Single substitutions in a nanobody designed against a Microbacteriaceae thioredoxin

The starting design is a nanobody (VHH) of 126 residues that rests its CDR2 and CDR3 loops against the strands and neighbouring helices of a thiol-disulfide isomerase/thioredoxin from Microbacteriaceae. All structures and all changes in binding described here come from computation, and none has been measured. Residues are numbered sequentially along each chain, without an antibody numbering scheme.

Target sequence: MTNETTSSGRTGATASGAIENDTTSAESQPTVLFFSSSFCDPCATARNTLDQVSKLVSHVRYAELDVARHSDEAERAGIVSTPTIVIVAANGDEIFRAQGAPTVNQMLVALAKAV

Starting nanobody sequence: QVQLQESGGGLVQAGGSLRLSCAASGGTSSIGAMAWFRQAPGKAREFAAGIFVGLGITDYEDSVKGRFTISRDNAKNTMYLQMNSLKPEDTAVYYCAASTRKGLIPLPLEENYDYWGKGTQVTVSS

Structure prediction before any mutation:
Amino acid sequence: MTNETTSSGRTGATASGAIENDTTSAESQPTVLFFSSSFCDPCATARNTLDQVSKLVSHVRYAELDVARHSDEAERAGIVSTPTIVIVAANGDEIFRAQGAPTVNQMLVALAKAV
Amino acid sequence: QVQLQESGGGLVQAGGSLRLSCAASGGTSSIGAMAWFRQAPGKAREFAAGIFVGLGITDYEDSVKGRFTISRDNAKNTMYLQMNSLKPEDTAVYYCAASTRKGLIPLPLEENYDYWGKGTQVTVSS
Repeated sequence: MTNETTSSGRTGATASGAIENDTTSAESQPTVLFFSSSFCDPCATARNTLDQVSKLVSHVRYAELDVARHSDEAERAGIVSTPTIVIVAANGDEIFRAQGAPTVNQMLVALAKAV
Repeated sequence: QVQLQESGGGLVQAGGSLRLSCAASGGTSSIGAMAWFRQAPGKAREFAAGIFVGLGITDYEDSVKGRFTISRDNAKNTMYLQMNSLKPEDTAVYYCAASTRKGLIPLPLEENYDYWGKGTQVTVSS
């Protein structure tokens, strides 16, 4: 059980802000946001890449966000195509963005910046 | 092992509200997502609402969007489902589910949840 104690307590009721993360866990992990859609051939490749990356880098959260189901998050993040992969640091700052299906090595290099 | 215990179900008239709770215990630090699924009599179990732990990003099935609100109290390791404007069609057993899987989690897919509660009955009468 990690001790991610913070001074800020925000209710868990919020449904907003995938990119504008809840700041109650200032020492929380970085997050990889994978924006996907139905009938998106390159999304399958990106998903495979991120599945492999997740086995190599386990201290990072990985969320898949279908843009039709998460249209507010996609709009706030400026998502104009799928797949798009965004890495946000623990403080909510975007530190990486790629459109298309990156390679495992490209993702590992990007995640090294989040350390 | 993660253990999940639902509470808050019951009988309510149409238009009414209920709040379900799901308390998580055990190895809860490994939970990356939680969700509510429901099973109406004679139907397959279906996704109702889900939430990513930490980020607070949520997802809802279309039939409940705007009426149900999922939330989580991190300090208590407890997830809630506030159900407003209830309809007879919402009558079902509601199950709390948690995922400890590493990697990508799309919230609505039942196969990503490896821990389940016993369920709590919600009955909405006309």

In CDR2 of the binder, Phe52 lies on the target's strand residues Ala63 and Leu65, Leu55 lies on Thr31 and Leu33, and Ile57 meets Leu65 and the helix residue Glu73. The binder's Asp59 forms a salt bridge with Arg69 and rests against His70, both in a target loop. In CDR3, Leu104 sits among the target's Phe34, Arg47, Leu50, Tyr62 and Glu64, while Pro108 leans on Arg69. Each trial makes one change to the binder and is compared with the best design so far, which at first is this starting design.

Trial 1. Asp59Lys, in CDR2, is predicted to be a large loss for binding. The aspartate pairs with the target's Arg69 and touches His70, whereas the lysine variant cannot be placed on the target with confidence. The likely reason is that reversing the charge removes the salt bridge and brings two positive groups together. Asp59 is kept.

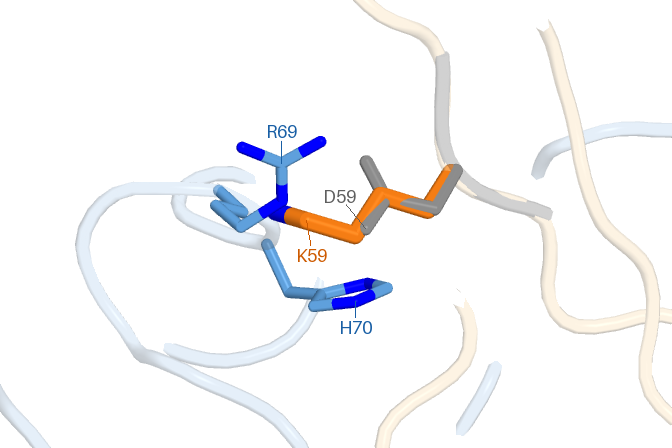
Asp59Lys laid onto the earlier design's pose near Arg69 and His70, with the old side chain in gray, the new one in orange and the target's residues in blue. Each close-up shows one of several predicted models, with close polar atoms joined by dashes; a bond that most other predictions lack is treated as absent in the text.

Trial 2. Should the binder carry Leu55Tyr, its affinity for the target is expected to fall. This CDR2 leucine covers the target's Thr31 and Leu33, and with tyrosine there is no reliable model of the complex. A branched aliphatic side chain probably suits this strand surface better than a longer, rigid ring with a polar tip. The change is dropped.

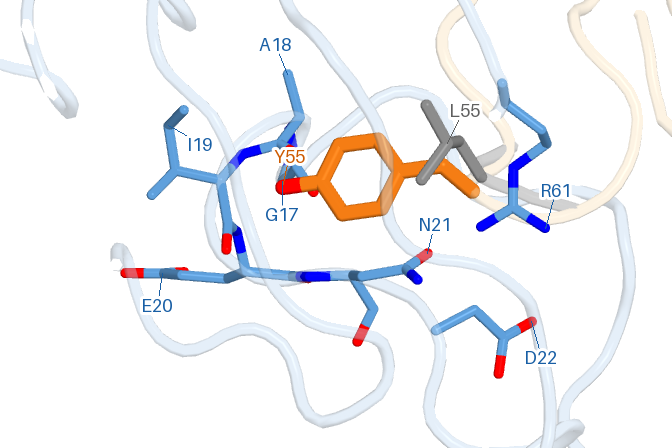
Leu55Tyr laid onto the earlier design's pose, with the target's Gly17 to Asp22 and Arg61.

Trial 3. The Phe52Tyr variant, set against the best design so far, is predicted to be a much weaker binder. In CDR2, Phe52 presses on the target's Ala63 and Leu65, but the tyrosine variant has no well-defined position on the target. The two side chains differ only by a hydroxyl, which suggests that this nonpolar patch lacks either room or a hydrogen-bond partner for it. Phenylalanine stays.

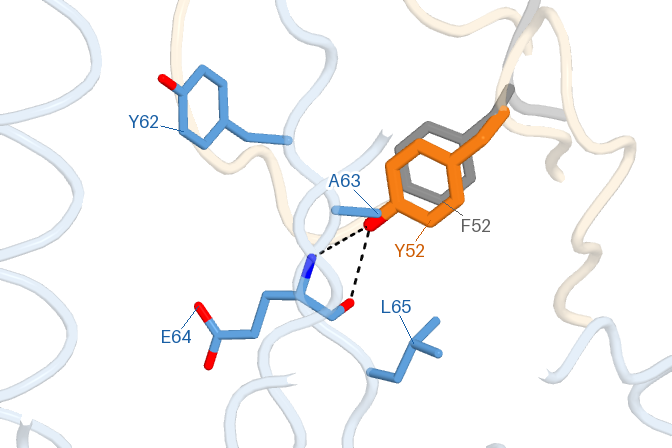
Phe52Tyr beside the target's Tyr62, Ala63, Glu64 and Leu65.

Trial 4. Gly32Asn, in CDR1, is computed to be a large gain for binding. The glycine makes no lasting contact with the target, while the asparagine lies against the strand residue Arg61 and forms a hydrogen bond with it. An amide oxygen is a good acceptor for a guanidinium group, so the gain plausibly comes from giving CDR1 a hold on the target. This variant becomes the best design so far.

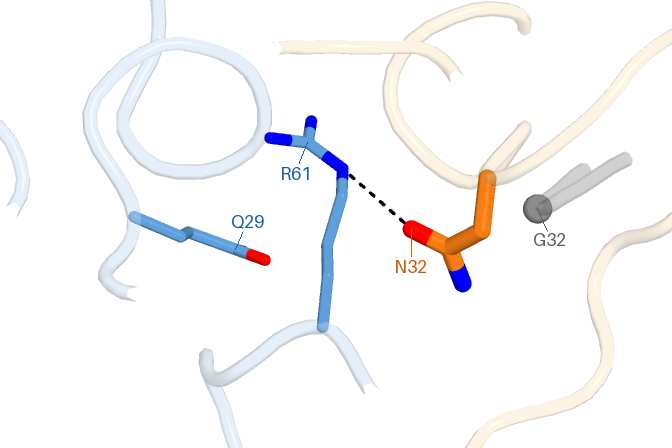
Gly32Asn with the target's Gln29 and Arg61.

Trial 5. With Phe52Ser, the binder's predicted affinity falls steeply. The phenyl ring that covers the target's Ala63 and Leu65 gives way to a small polar group, and the binding mode becomes uncertain. Taken with the tyrosine result, this suggests that the site needs a side chain that is both large enough to cover the patch and wholly nonpolar. The change is discarded.

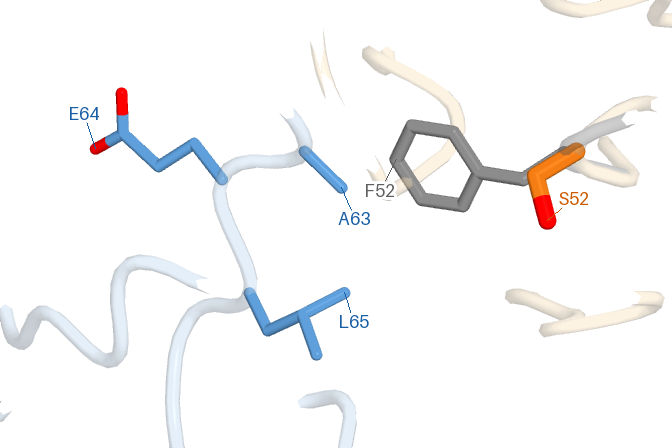
Phe52Ser laid onto the earlier design's pose, next to the target's Ala63, Glu64 and Leu65.

Trial 6. The Asp59Glu variant is modelled as a far weaker binder than the best design so far. Locally little seems amiss, since glutamate retains the salt bridge to the target's Arg69, still touches His70 and even adds a hydrogen bond to it. However, the nanobody moves. Its Asn32 no longer lies against Arg61, and its Ile105 loses the backbone hydrogen bonds it makes with the target's Tyr62 and Glu64. The extra methylene seems to preserve the ion pair at the expense of the fit elsewhere, so length appears to matter here as well as charge. Asp59 remains.

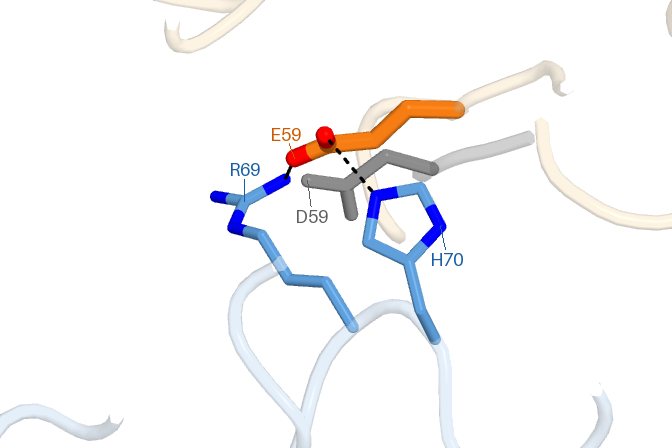
Asp59Glu with the target's Arg69 and His70.

Trial 7. Ser29Ile, in CDR1, is predicted to be roughly binding-neutral. The serine only grazes the target's helix residue Ala26, and the isoleucine, in a shifted pose, finds no consistent partner. This position seems to lie at the margin of the interface, where added hydrophobic bulk has little to bury itself against. The change is not carried forward.

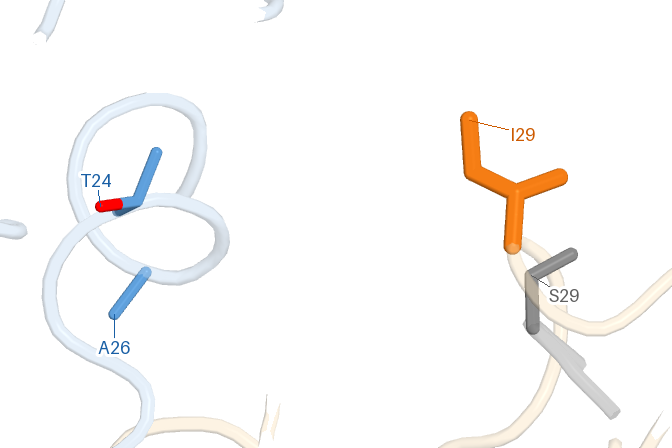
Ser29Ile near the target's Thr24 and Ala26.

Trial 8. If the binder carries Gly54Asn, its affinity is expected to drop sharply. This CDR2 glycine makes only glancing contact with the target's Arg61, yet the asparagine variant yields no dependable placement. So slight a contact does not explain the loss. Glycine may allow a backbone turn or a close approach that a side chain hinders, and it is retained.

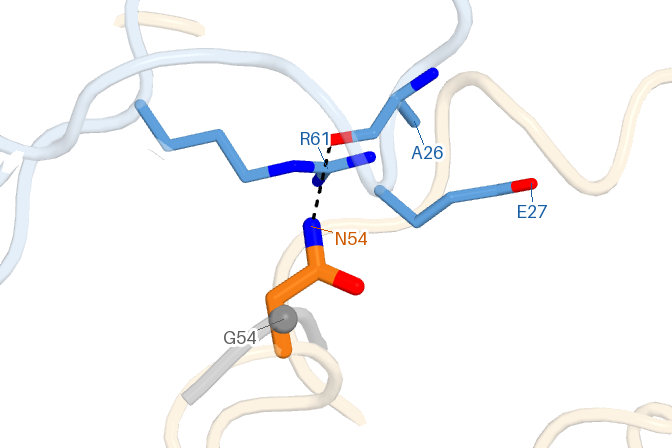
Gly54Asn with the target's Ala26, Glu27 and Arg61.

Trial 9. Compared with the best design so far, the Pro108Met variant is predicted to bind much more weakly. The CDR3 proline sits against the target's Arg69, which methionine hardly reaches. The pose also changes, undoing the packing of the binder's Asn32 on Arg61 and the backbone bonds from its Ile105 to Tyr62 and Glu64. The proline ring probably both supports the arginine and holds CDR3 in shape, which a flexible chain would do less well. Pro108 is kept.

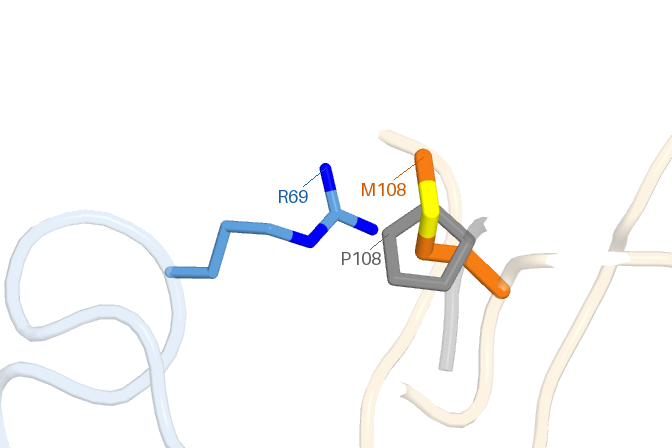
Pro108Met beside the target's Arg69.

Trial 10. Asn32Glu, in CDR1, is a large predicted loss for binding. Asparagine lies along the target's Arg61 and hydrogen-bonds to it, whereas the glutamate variant has no clear binding mode. An acid might seem the natural partner for an arginine, but the longer, charged side chain apparently cannot reproduce the fit of the short amide. Asn32 stays.

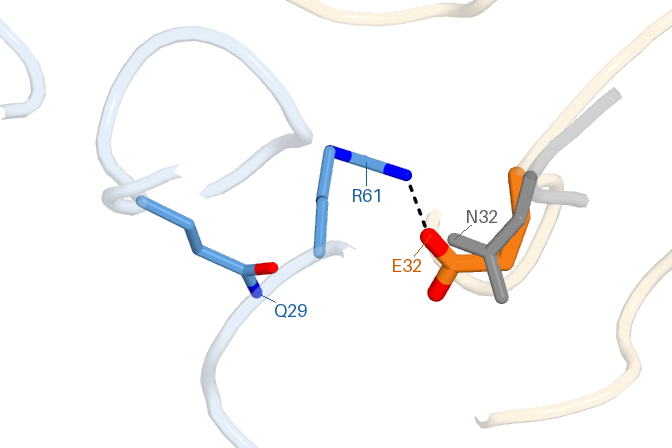
Asn32Glu with the target's Gln29 and Arg61.

Trial 11. Should the binder carry Asn112His, its computed affinity for the target rises. Neither asparagine nor histidine at this CDR3 position makes a persistent contact with the target, although the pose shifts. The contacts therefore do not account for the improvement, and an indirect effect on the shape of the loop is only a possibility. The change joins Gly32Asn in the best design so far.

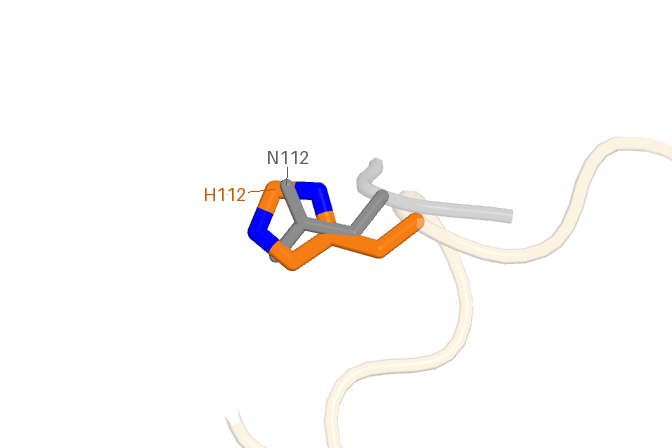
Asn112His, with no target residue close enough to be drawn.

Trial 12. The Leu104Tyr variant is predicted to be a far weaker binder than the best design so far. This CDR3 leucine nestles between the target's strand residues Phe34, Tyr62 and Glu64 and its helix residues Arg47 and Leu50. With tyrosine, the complex cannot be modelled confidently. A site so closely surrounded probably has no room for a long, flat aromatic group. Leucine is retained.

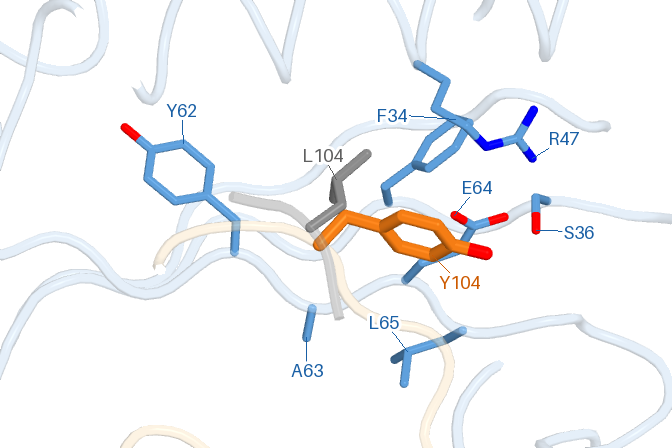
Leu104Tyr laid onto the earlier design's pose, among the target's Phe34, Ser36, Arg47 and Tyr62 to Leu65.

Trial 13. Gly56Ser, in CDR2, is modelled as a loss for binding. Glycine has no regular contact with the target, and serine gains a hydrogen bond to the backbone of the target's Glu20. The nanobody shifts, however, so that its Asn32 and Val53 no longer rest on Arg61 and its Leu55 leaves Leu33. The new bond evidently does not make up for the packing given up. Gly56 stays.

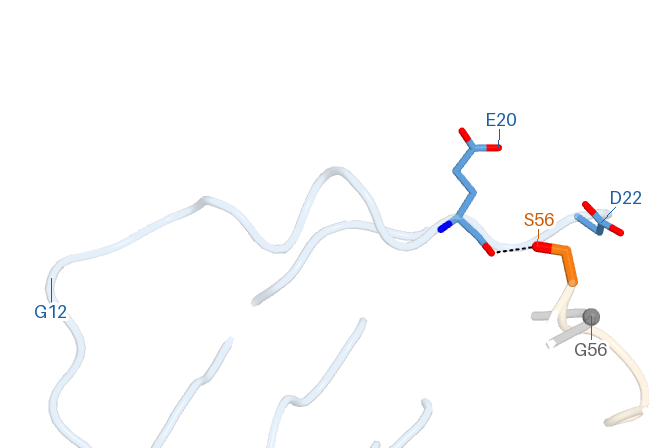
Gly56Ser with the target's Gly12, Glu20 and Asp22.

Trial 14. When Asn32Glu is made in the design that now carries His112, predicted affinity falls sharply. This time a pose is obtained, and in it the glutamate only brushes the target's Arg61, without the hydrogen bond that asparagine makes. In the displaced complex, the binder's Leu104 gains contact with Ala63, but Val53 leaves Arg61, Leu55 leaves Leu33, and Ile105 loses its backbone bond to Tyr62. This supports the inference that position 32 depends on geometry more than on opposite charge. The change is dropped.

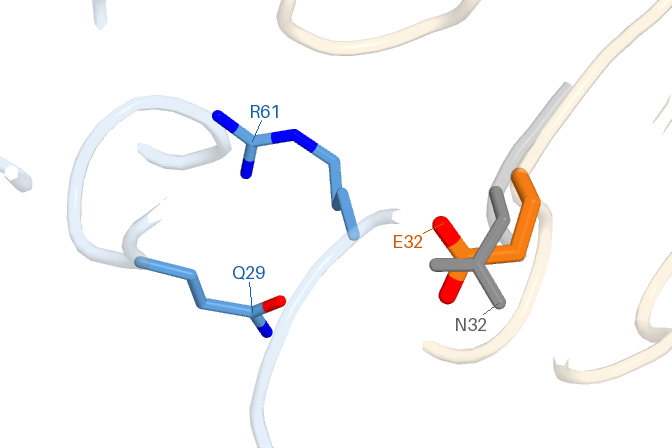
Asn32Glu in the His112 design, with the target's Gln29 and Arg61.

Trial 15. Set against the best design so far, the Leu104Trp variant is expected to be a much weaker binder. The leucine's contacts with the target's Phe34, Arg47, Leu50, Tyr62 and Glu64 give way to an uncertain placement. Tryptophan is bulkier still than tyrosine, and the two results together point to a pocket of limited size in which more hydrophobic surface does not help. Leu104 remains.

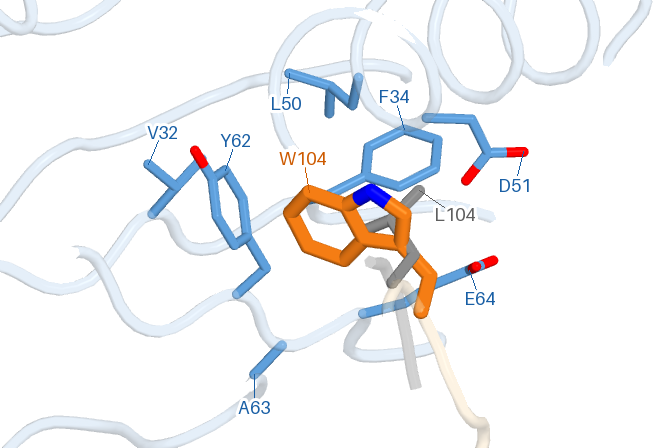
Leu104Trp among the target's Val32, Phe34, Leu50, Asp51 and Tyr62 to Glu64.

Trial 16. Phe52Tyr, now made alongside Asn32 and His112, is predicted to be a large loss for binding. Phenylalanine still covers the target's Ala63 and Leu65, and tyrosine again leaves the binding mode unresolved. The changes accepted in CDR1 and CDR3 thus seem to make this patch no more tolerant of a hydroxyl. Phe52 is kept.

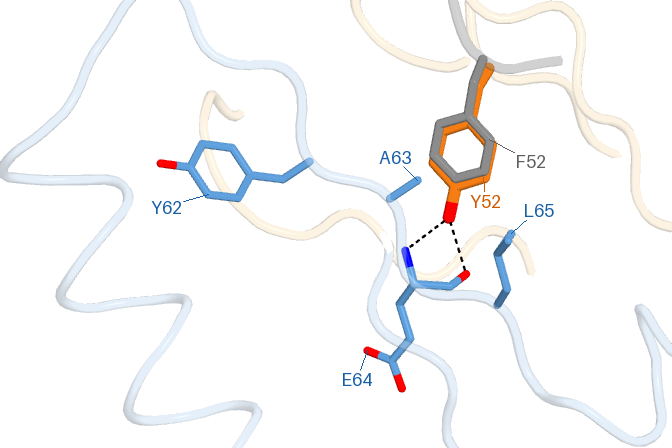
Phe52Tyr in the design carrying Asn32 and His112, beside the target's Tyr62 to Leu65.

Trial 17. With Gly54Asn in the current design, computed affinity drops steeply. The glycine lightly touches the target's Asn21 and Arg61, while the asparagine only skims Arg61. The pose moves, and the binder's neighbouring Val53 loses its contact with that arginine. As in trial 8, the result is consistent with a stretch of CDR2 that needs glycine's small size or backbone freedom. The change is not adopted.

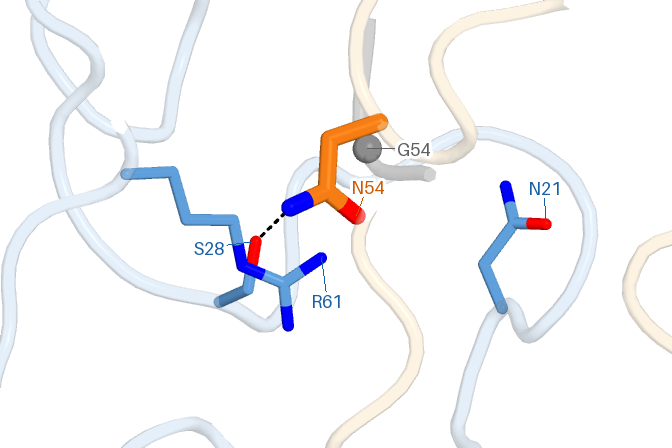
Gly54Asn in the His112 design, with the target's Asn21, Ser28 and Arg61.

Trial 18. The Pro106Val variant is predicted to be a stronger binder than the best design so far. This CDR3 proline scarcely meets the target's Glu64, whereas valine settles against it. As the pose adjusts, the binder's Leu104 also reaches Ala63, and the backbone of its framework residue Tyr60 forms a hydrogen bond with Arg69. Valine favors an extended backbone, which may suit a position next to Ile105, where the loop pairs with the target's strand. The change is carried forward.

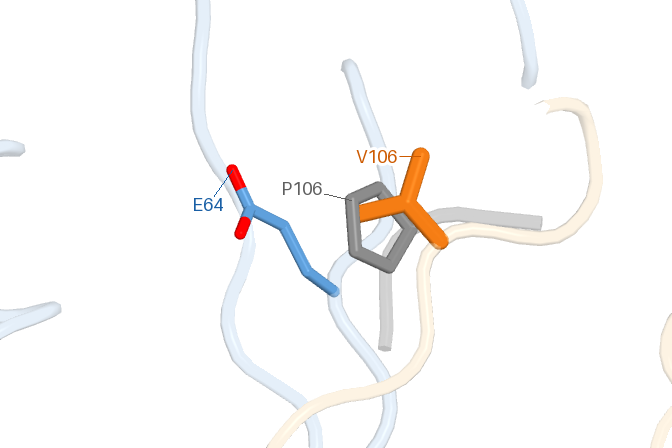
Pro106Val with the target's Glu64.

The best design overall carries Gly32Asn, Pro106Val and Asn112His, and it is predicted to bind far better than the starting design. Its interface is modelled with confidence and also includes contact between the binder's Leu55 and the target's Val88, and a hydrogen bond from framework Asn74 to the target's Glu27.

Final nanobody sequence: QVQLQESGGGLVQAGGSLRLSCAASGGTSSINAMAWFRQAPGKAREFAAGIFVGLGITDYEDSVKGRFTISRDNAKNTMYLQMNSLKPEDTAVYYCAASTRKGLIVLPLEEHYDYWGKGTQVTVSS

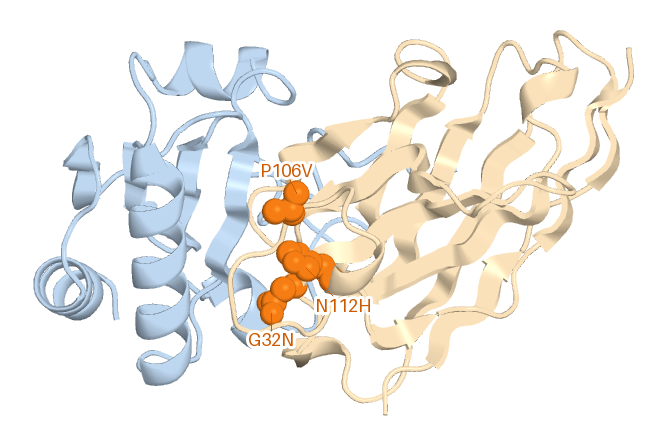
The whole final complex, with the target in pale blue, the binder in pale orange and the side chains that differ from the start as orange spheres.

The predictions favor a binder that fits closely along the target's strand from Arg61 to Leu65. On the binder, that means phenylalanine at 52 over Ala63 and Leu65, leucine at 55 over Thr31 and Leu33, and leucine at 104 in the pocket by Phe34 and Leu50. The backbone of Ile105 pairs with the target's Tyr62 and Glu64, and valine is preferred to proline beside it at 106. The target's arginines each have favored partners: a short neutral amide at 32 for Arg61, and a short acid at 59 with proline at 108 for Arg69. Histidine is favored at 112 for reasons the contacts leave open, while position 29 appears indifferent between serine and isoleucine.

The same predictions argue against hydroxyl-bearing replacements at 52, large aromatics at 55 or 104, lysine at 59, glutamate at 32 or 59, methionine at 108, and adding the tested side chains to the glycines at 54 and 56. A new hydrogen bond is not favored when it comes with a shift that pulls the binder away from the target's strands.